Redesigning a minibinder for a cyanobacterial thioredoxin

A tryptophan sits in a loop just ahead of the paired cysteines of this thioredoxin from Cyanophyceae, offering a broad aromatic face. It belongs to the site covered here by a 94-residue minibinder. None of these binders has been made or tested, so every structure and outcome is a computed prediction.

Target sequence: MKFISEADFTPQVLQANVPVVVHFSAPWCGLCRLVEPLLAQLQEQYGNQMCLVGVNADESLHLSSRYRLRMLPTLLVIQDGQVQHRVETFQSRDQLYQQLHQAVEAILTVPTVASV

Starting binder: HNYELLSENLFEVEPNFYVLVQIIKVGDLEIKAQIGGELDGDNADVLNVFTDPKLFKKLKVYKSKVKASSVEELIDIIKEVSEERIEKFVDEIQ

Predicted complex (target, then binder):
């Protein structure tokens, strides 16, 4: 998982042409270690149809404030610069995967009108 | 101690690493407590972390090394330590 700075957030997340899964984490967050391999699996499933980035919440205070972080991990699914799905709590690895999978799938299956 | 346990979930992060996640209510604050334990031989490193849900920056960390040689012992220790640490944390913020 690639971790990005606040300076890279706009070009790599907000201006991305595909859905972006953003993982807010920190080195002290034990549960974040569970999330990382799950996100790698999700990235493998979607390939270049999805981007995955990590953000260190302790080092990204403006982003933490902008997205009103309350706890870690916090996961966002962003499309066209807008938060489409937000996860702050989950009961299991499988439940988290299902939520993220459904959010990305919903974005990718909504009609993108290919027209002239 | 004046707090309410709203939820509790135990996660196996790795075969030798478990995290207990508790959401507690202290007055009008909802606080996430994470207590992680990782086995290393006959010992476990135990890390308990509290985040203020309003700003998450009010981080309080408790670290210890304890004797634990099995996952069953680790889980028991995590559960036993969590209540003591929550009570200590609640006293410190009141």
């Amino acid at each position: 998982m690639k971790f990005i700075s606040e300076a890279d957030f706009t070009p790599q997340v907000l201006q991305a042409n595909v859905p972006v899964v953003v993982h807010f984490s920190a080195p002290w967050c034990g549960l974040c270690r569970l999330v990382e391999p799950l996100l790698a699996q999700l990235q493998e499933q979607y390939g270049n149809q999805m981007c995955l980035v990590g953000v260190n919440a302790d080092e990204s205070l403006h982003l933490s404030s902008r997205y009103r972080l309350r706890m870690l991990p916090t996961l966002l699914v962003i499309q066209d610069g807008q938060v489409q799905h937000r996860v702050e709590t989950f009961q299991s690895r499988d439940q988290l995967y299902q939520q993220l999978h459904q959010a990305v799938e919903a974005i990718l299956t909504v009609p993108t009108v290919a027209s002239v | 101690h004046n707090y309410e346990l709203l939820s509790e979930n135990l996660f196996e992060v790795e075969p030798n690493f478990y995290v207990l996640v508790q959401i507690i209510k202290v007055g009008d604050l909802e606080i996430k407590a994470q207590i992680g334990g990782e086995l290393d031989g006959d010992n476990a490193d135990v890390l308990n972390v509290f985040t203020d849900p309003k700003l998450f920056k009010k981080l309080k960390v408790y670290k210890s090394k304890v004797k634990a040689s099995s996952v069953e012992e680790l889980i028991d220790i995590i559960k036993e330590v969590s209540e003591e640490r929550i009570e200590k944390f609640v006293d410190e913020i009141q």

That tryptophan is the target's W28. The binder meets the site with five strands, and each variant is compared with the parent sequence, meaning the best design so far. Changes always refer to binder residues.

Q: Does V21K+K88E make the modelled binder less sticky?

A: Yes, far less, and no reliable binding pose emerges. V21, on strand 2, only grazes target L31, while K88, in the helix, has no steady contact. A charge beside that leucine may be costly, but the two changes cannot be separated.

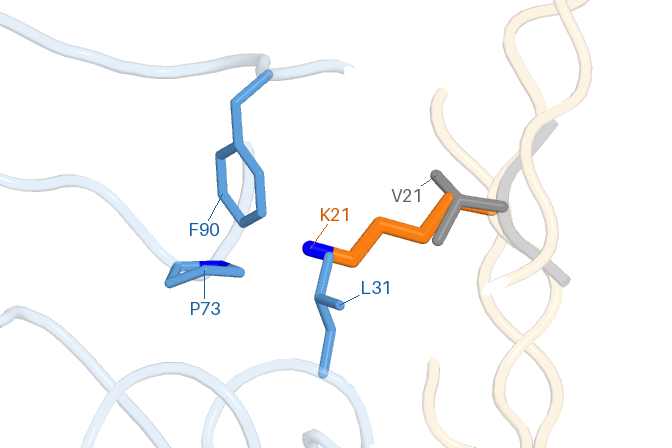
V21K near target L31, P73 and F90, with the old side chain gray, the new one orange and the target's residues blue. The close-ups each come from a single predicted structure, whose polar contacts are dashed; the text counts only contacts that most of the models share.

Q: Does F17I raise, lower or preserve predicted binding?

A: It lowers it sharply, leaving the pose uncertain. The strand 2 phenylalanine lies against target G30 and R33. A flat ring probably covers a glycine and an arginine's long stem better than branched isoleucine can.

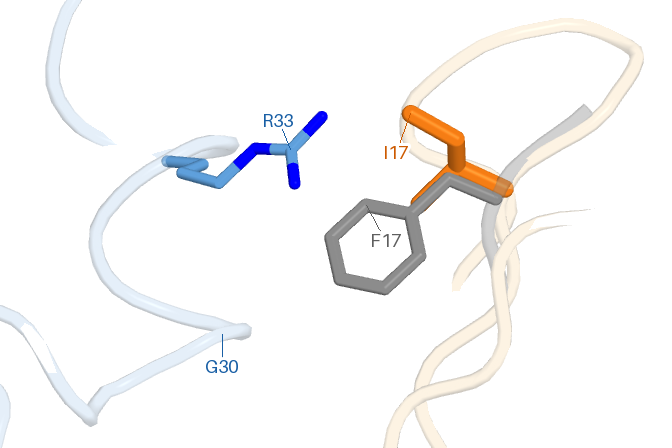
F17I with target G30 and R33.

Q: Judge L55E+F56E: does computed binding drop?

A: Yes, it drops. Loop position 55 has no steady contact either way, but F56, on strand 5, fills a patch formed by target A57, S64, L69 and R70. Glutamate abandons that largely nonpolar patch, the likely cause. Binder V13 also loses its backbone hydrogen bond to target R93.

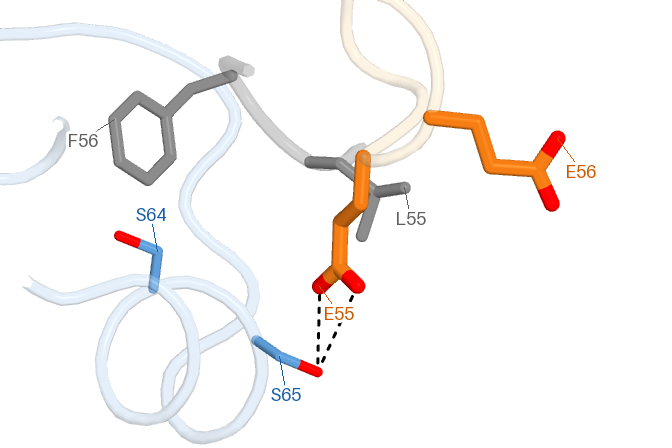
L55E+F56E with target S64 and S65.

Q: Any predicted binding penalty from V19I?

A: Yes, a large one, with no dependable pose. V19, on strand 2, rests on target G30 and L31, where even one more carbon may be awkward to fit.

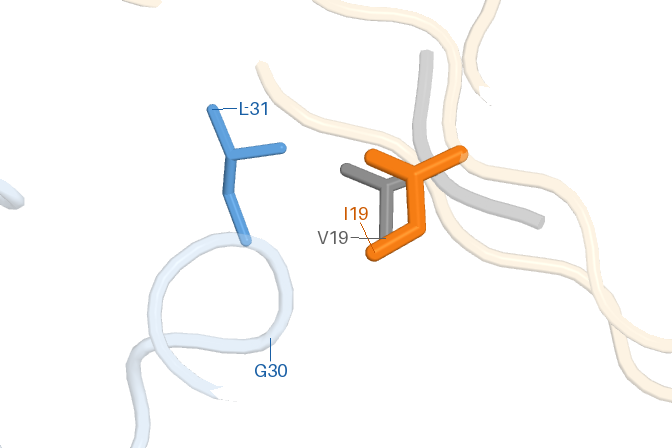
V19I with target G30 and L31.

Q: With T51I+P53M, is the binder expected to be less sticky?

A: No, it becomes far stickier, and this variant is the new parent sequence. On strand 4, isoleucine keeps threonine's contact with target W28 while replacing a hydroxyl with hydrocarbon. In the following loop, proline only brushes target L69 and R70, whereas methionine settles against target M71. Either change, or both, could help by burying more nonpolar surface.

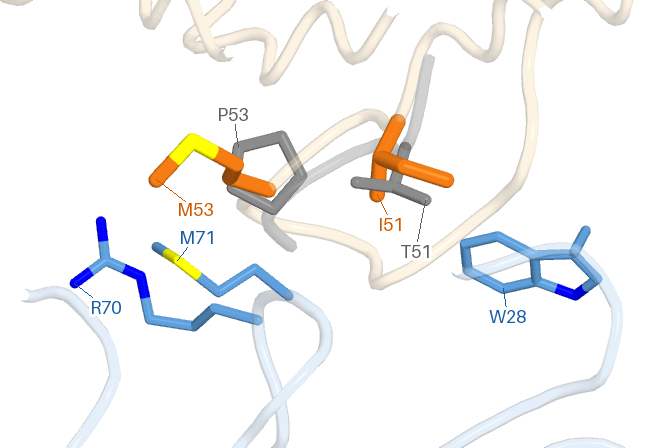
T51I+P53M with target W28, R70 and M71.

Q: Does N9S+F56V raise, lower or preserve modelled binding?

A: It lowers it greatly, and the pose becomes unreliable. N9, on strand 1, just skims target F90 and Q91. F56 now touches target M71 and L72 as well as its earlier partners, and valine is probably too short for that span, though N9S may contribute.

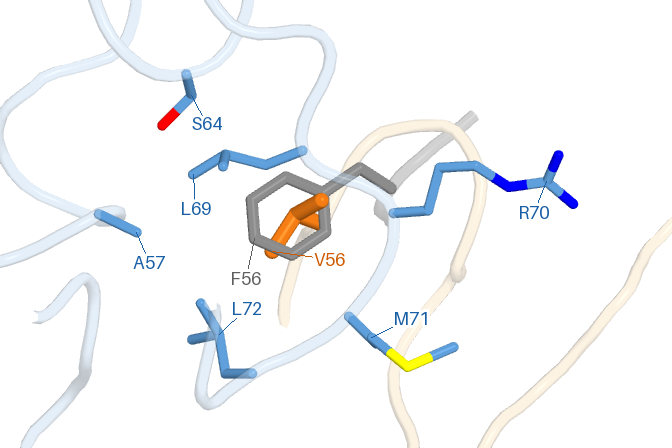
F56V with target A57, S64 and L69 through L72.

Q: Judge F11Y+F56W: does predicted binding fall?

A: Yes, steeply, with no trustworthy pose. F11, on strand 1, nestles among target L31, L34, F90 and Q91, while F56 occupies its own patch. Both rings grow and gain a polar group, which either snug site might resist.

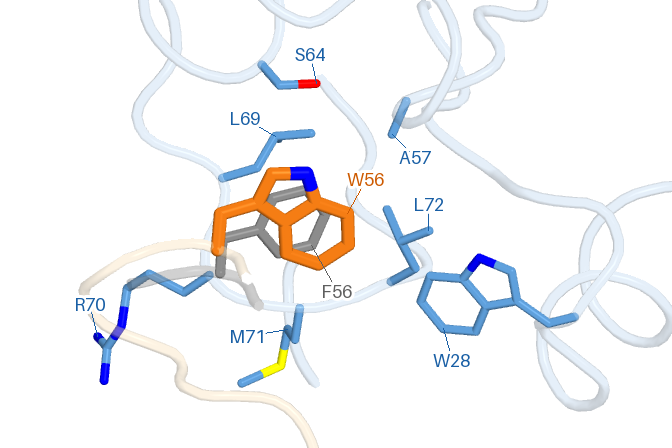
F56W with target W28, A57, S64 and L69 through L72.

Q: Is there a computed penalty for M53G?

A: Yes, a heavy one. Glycine makes a backbone hydrogen bond to target R70, and binder Q34 gains one to the backbone of target L72, but methionine's contact with target M71 disappears. That packing seems worth more than the new bonds, and glycine may also loosen the loop.

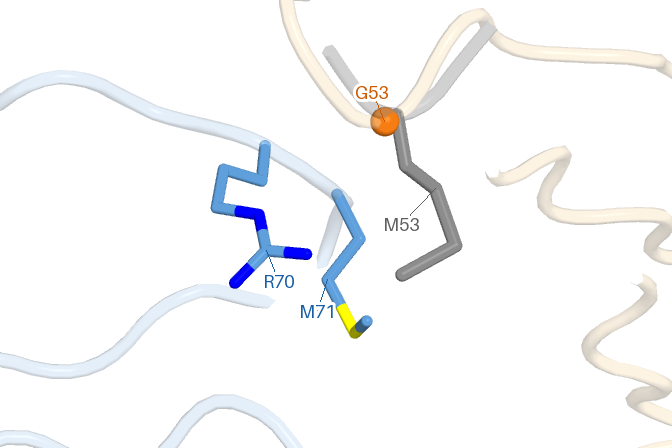
M53G with target R70 and M71.

Q: Does I51M+F56Y leave the modelled binder less sticky?

A: Yes, less sticky. M51 still meets target W28. Y56 trades target S64 and M71 for W28 and D58, hydrogen bonding to D58 and, backbone to backbone, to target L69. Binder Q34 gains bonds to the backbone of target G30 and L31, while binder V19 slips off L31. These mixed shifts do not clearly explain the loss.

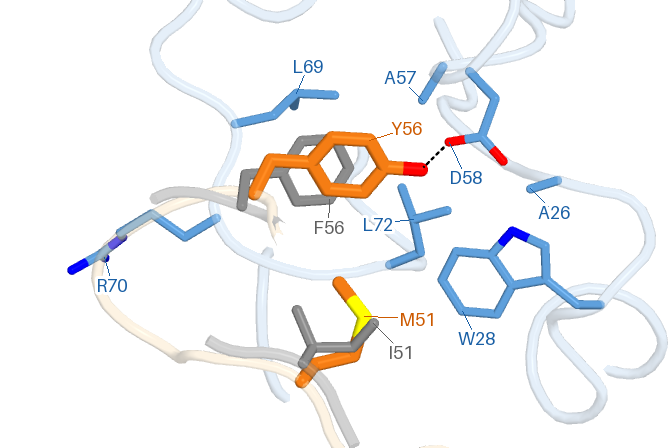
I51M+F56Y with target W28, A57, D58, L69, R70 and L72.

Q: Does I51L+F56L raise, lower or preserve expected binding?

A: It lowers it a great deal. L51 stays on target W28, but L56 reaches only target L69 through L72, giving up A57 and S64. Binder K32 also leaves target M71. Leucine may underfill the ring's space, though either change could matter.

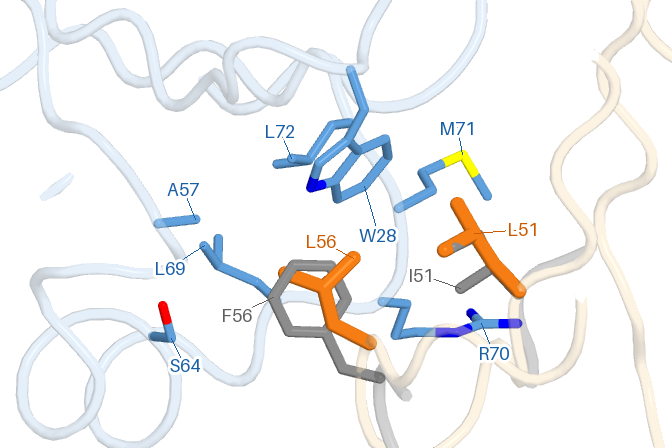
I51L+F56L with target W28, A57, S64 and L69 through L72.

Q: Judge E12Q: does computed binding drop?

A: No, it holds about steady, and the parent sequence stays. This strand 1 residue loses its backbone hydrogen bond to target R93 and merely grazes target L34. Neither that bond nor the charge appears essential.

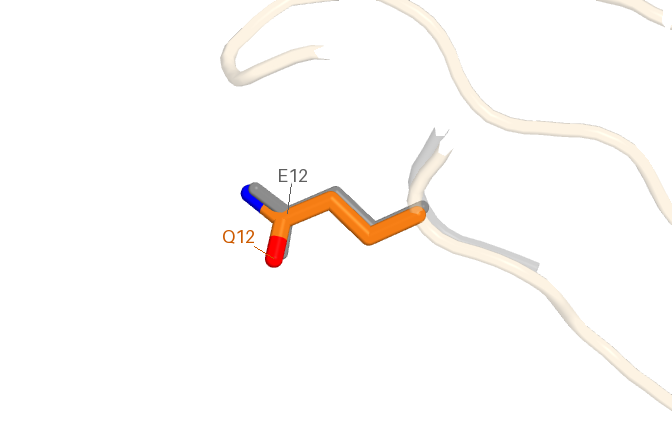
E12Q, with no target residue close enough to draw.

Q: Any predicted penalty from I23D+F56E?

A: Yes, a large one. I23, on strand 2, lightly touches target M71 and T89, but neither new acid makes steady contact. Binder K32 loses its hydrogen bond to the backbone of target L72 as binder Q34 gains one. Emptying the F56 patch again probably hurts, and aspartate may also weaken the strand.

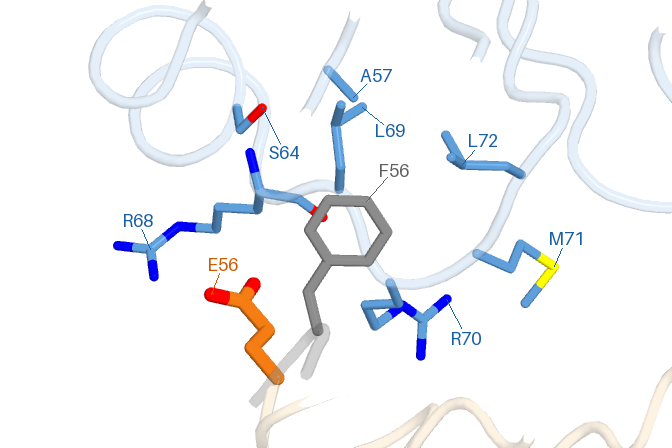
F56E with target A57, S64 and R68 through L72.

Q: With V19F+K32L, does the binder become less sticky in the model?

A: Yes, much less, and its pose is unresolved. Phenylalanine may crowd target G30 and L31. K32, on strand 3, lies along target M71 and hydrogen bonds to the backbone of target L72, a bond that leucine's side chain cannot supply.

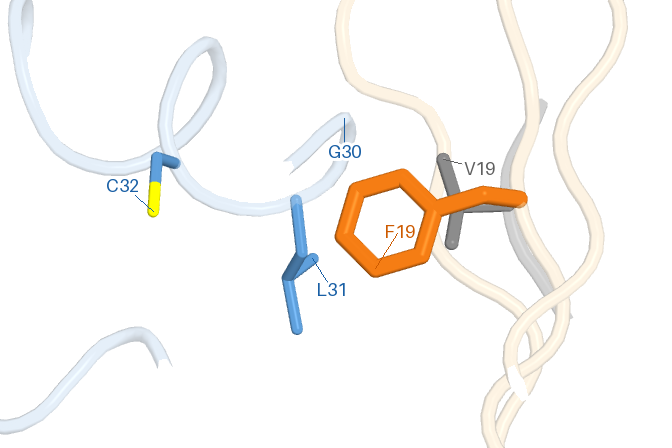
V19F with target G30, L31 and C32.

Q: Does K32Q raise, lower or preserve predicted binding?

A: It raises it, and this variant becomes the parent sequence. Glutamine keeps both the contact with target M71 and the bond to target L72. Binder V21 now presses against target L31, and binder Q34 adds bonds to the backbone of target G30 and L31. A neutral amide is plausibly easier to bury here than a charge.

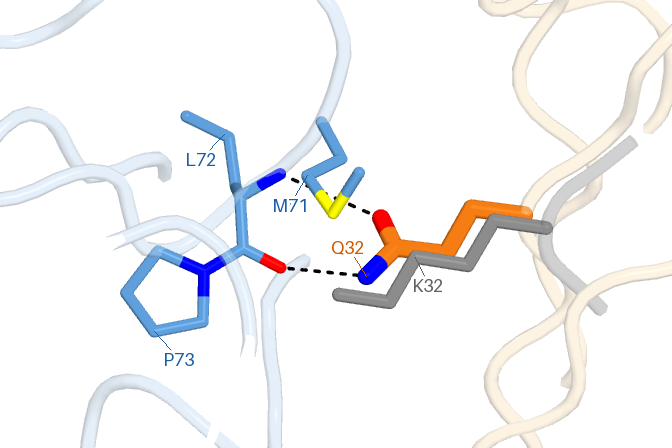
K32Q with target M71, L72 and P73.

Q: Judge V19I+V49I: does modelled binding drop?

A: Yes, it drops. I19 reaches target L31 as well as G30, I49 on strand 4 stays on target W28, and binder V13 regains its bond to target R93. However, binder F17 leaves target G30 and binder L47 leaves W28, suggesting that the added bulk displaces neighbors.

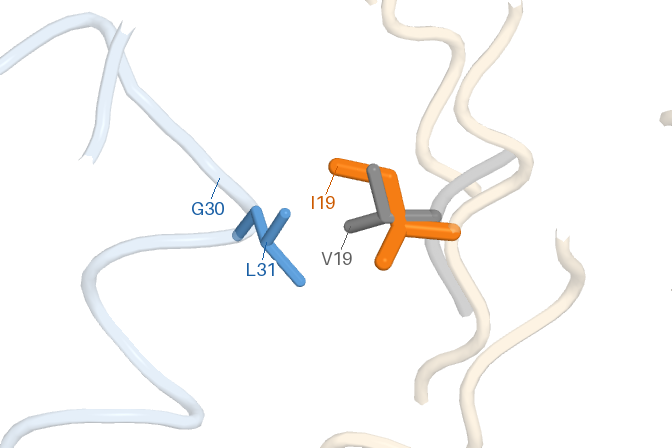
V19I with target G30 and L31.

Q: Is a binding penalty expected from F11I+L47S?

A: Yes, a penalty. I11 keeps target L31, F90 and Q91 but misses L34, and serine on strand 4 lets go of target W28. Binder V13 picks up target L31, while binder V19 and Q34 lose hold of target G30. Both smaller side chains probably leave gaps.

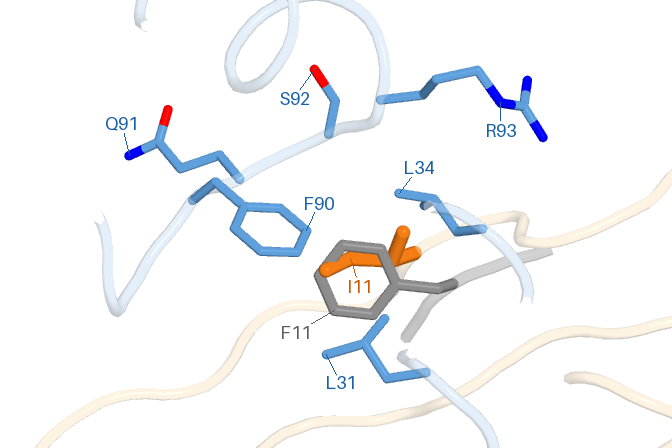
F11I with target L31, L34 and F90 through R93.

Q: Does F56Y alone make the binder less sticky, as computed?

A: No, about equally sticky, so the parent sequence stays. Tyrosine keeps target A57, L69 and L72, loses S64, R70 and M71, and hydrogen bonds to D58, apparently an even trade. This hints that I51M caused the earlier loss with I51M+F56Y, although the parent sequence has changed since.

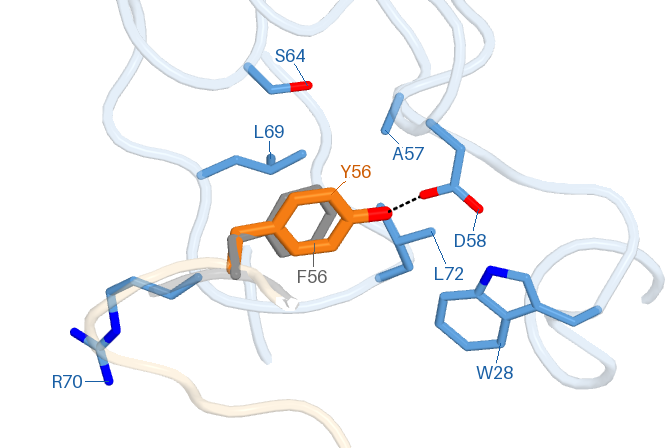
F56Y with target A57, D58, S64, L69, R70 and L72.

Q: Does F17Y+V49Y raise, lower or preserve predicted binding?

A: It lowers it. Y17 still covers target G30 and R33, and Y49 still meets target W28, though binder Q34 loses its bond to the backbone of G30. The contacts say little about which change is responsible.

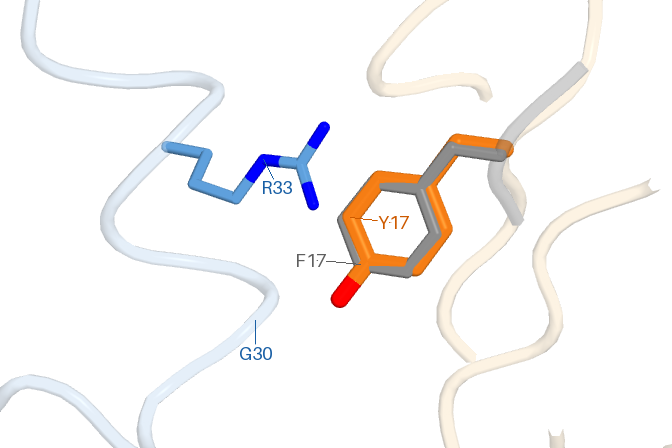
F17Y with target G30 and R33.

The best design overall carries K32Q+T51I+P53M. It has a confidently modelled interface and is predicted to bind far better than the start.

Final binder: HNYELLSENLFEVEPNFYVLVQIIKVGDLEIQAQIGGELDGDNADVLNVFIDMKLFKKLKVYKSKVKASSVEELIDIIKEVSEERIEKFVDEIQ

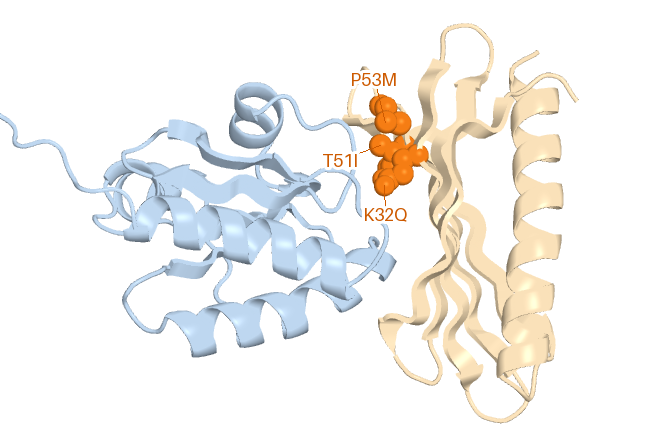
The final complex, with the target pale blue, the binder pale orange and side chains that differ from the start as orange spheres.

The predictions favor a closely fitted nonpolar cover for this target. Binder L47, V49 and I51 surround target W28, and M53 lies on target R70 and M71. Phenylalanine suits position 11 by target L31, L34 and F90, position 17 over target G30 and R33, and position 56 between target A57 and L72, where tyrosine does about as well. Positions 19 and 21 are best left as small valines against target G30 and L31.

Among polar contacts, the predictions favor neutral amides, binder Q32 and Q34, facing the target's backbone. The final model also has salt bridges, none tested by a change: binder E14 and E38 with target R33, binder E30 with target R70, and binder K58 with target D58. The changes to avoid, several seen only in pairs, are charges on the nonpolar patches, extra bulk at 19, glycine at 53, non-aromatic replacements for the three phenylalanines, and tryptophan at 56.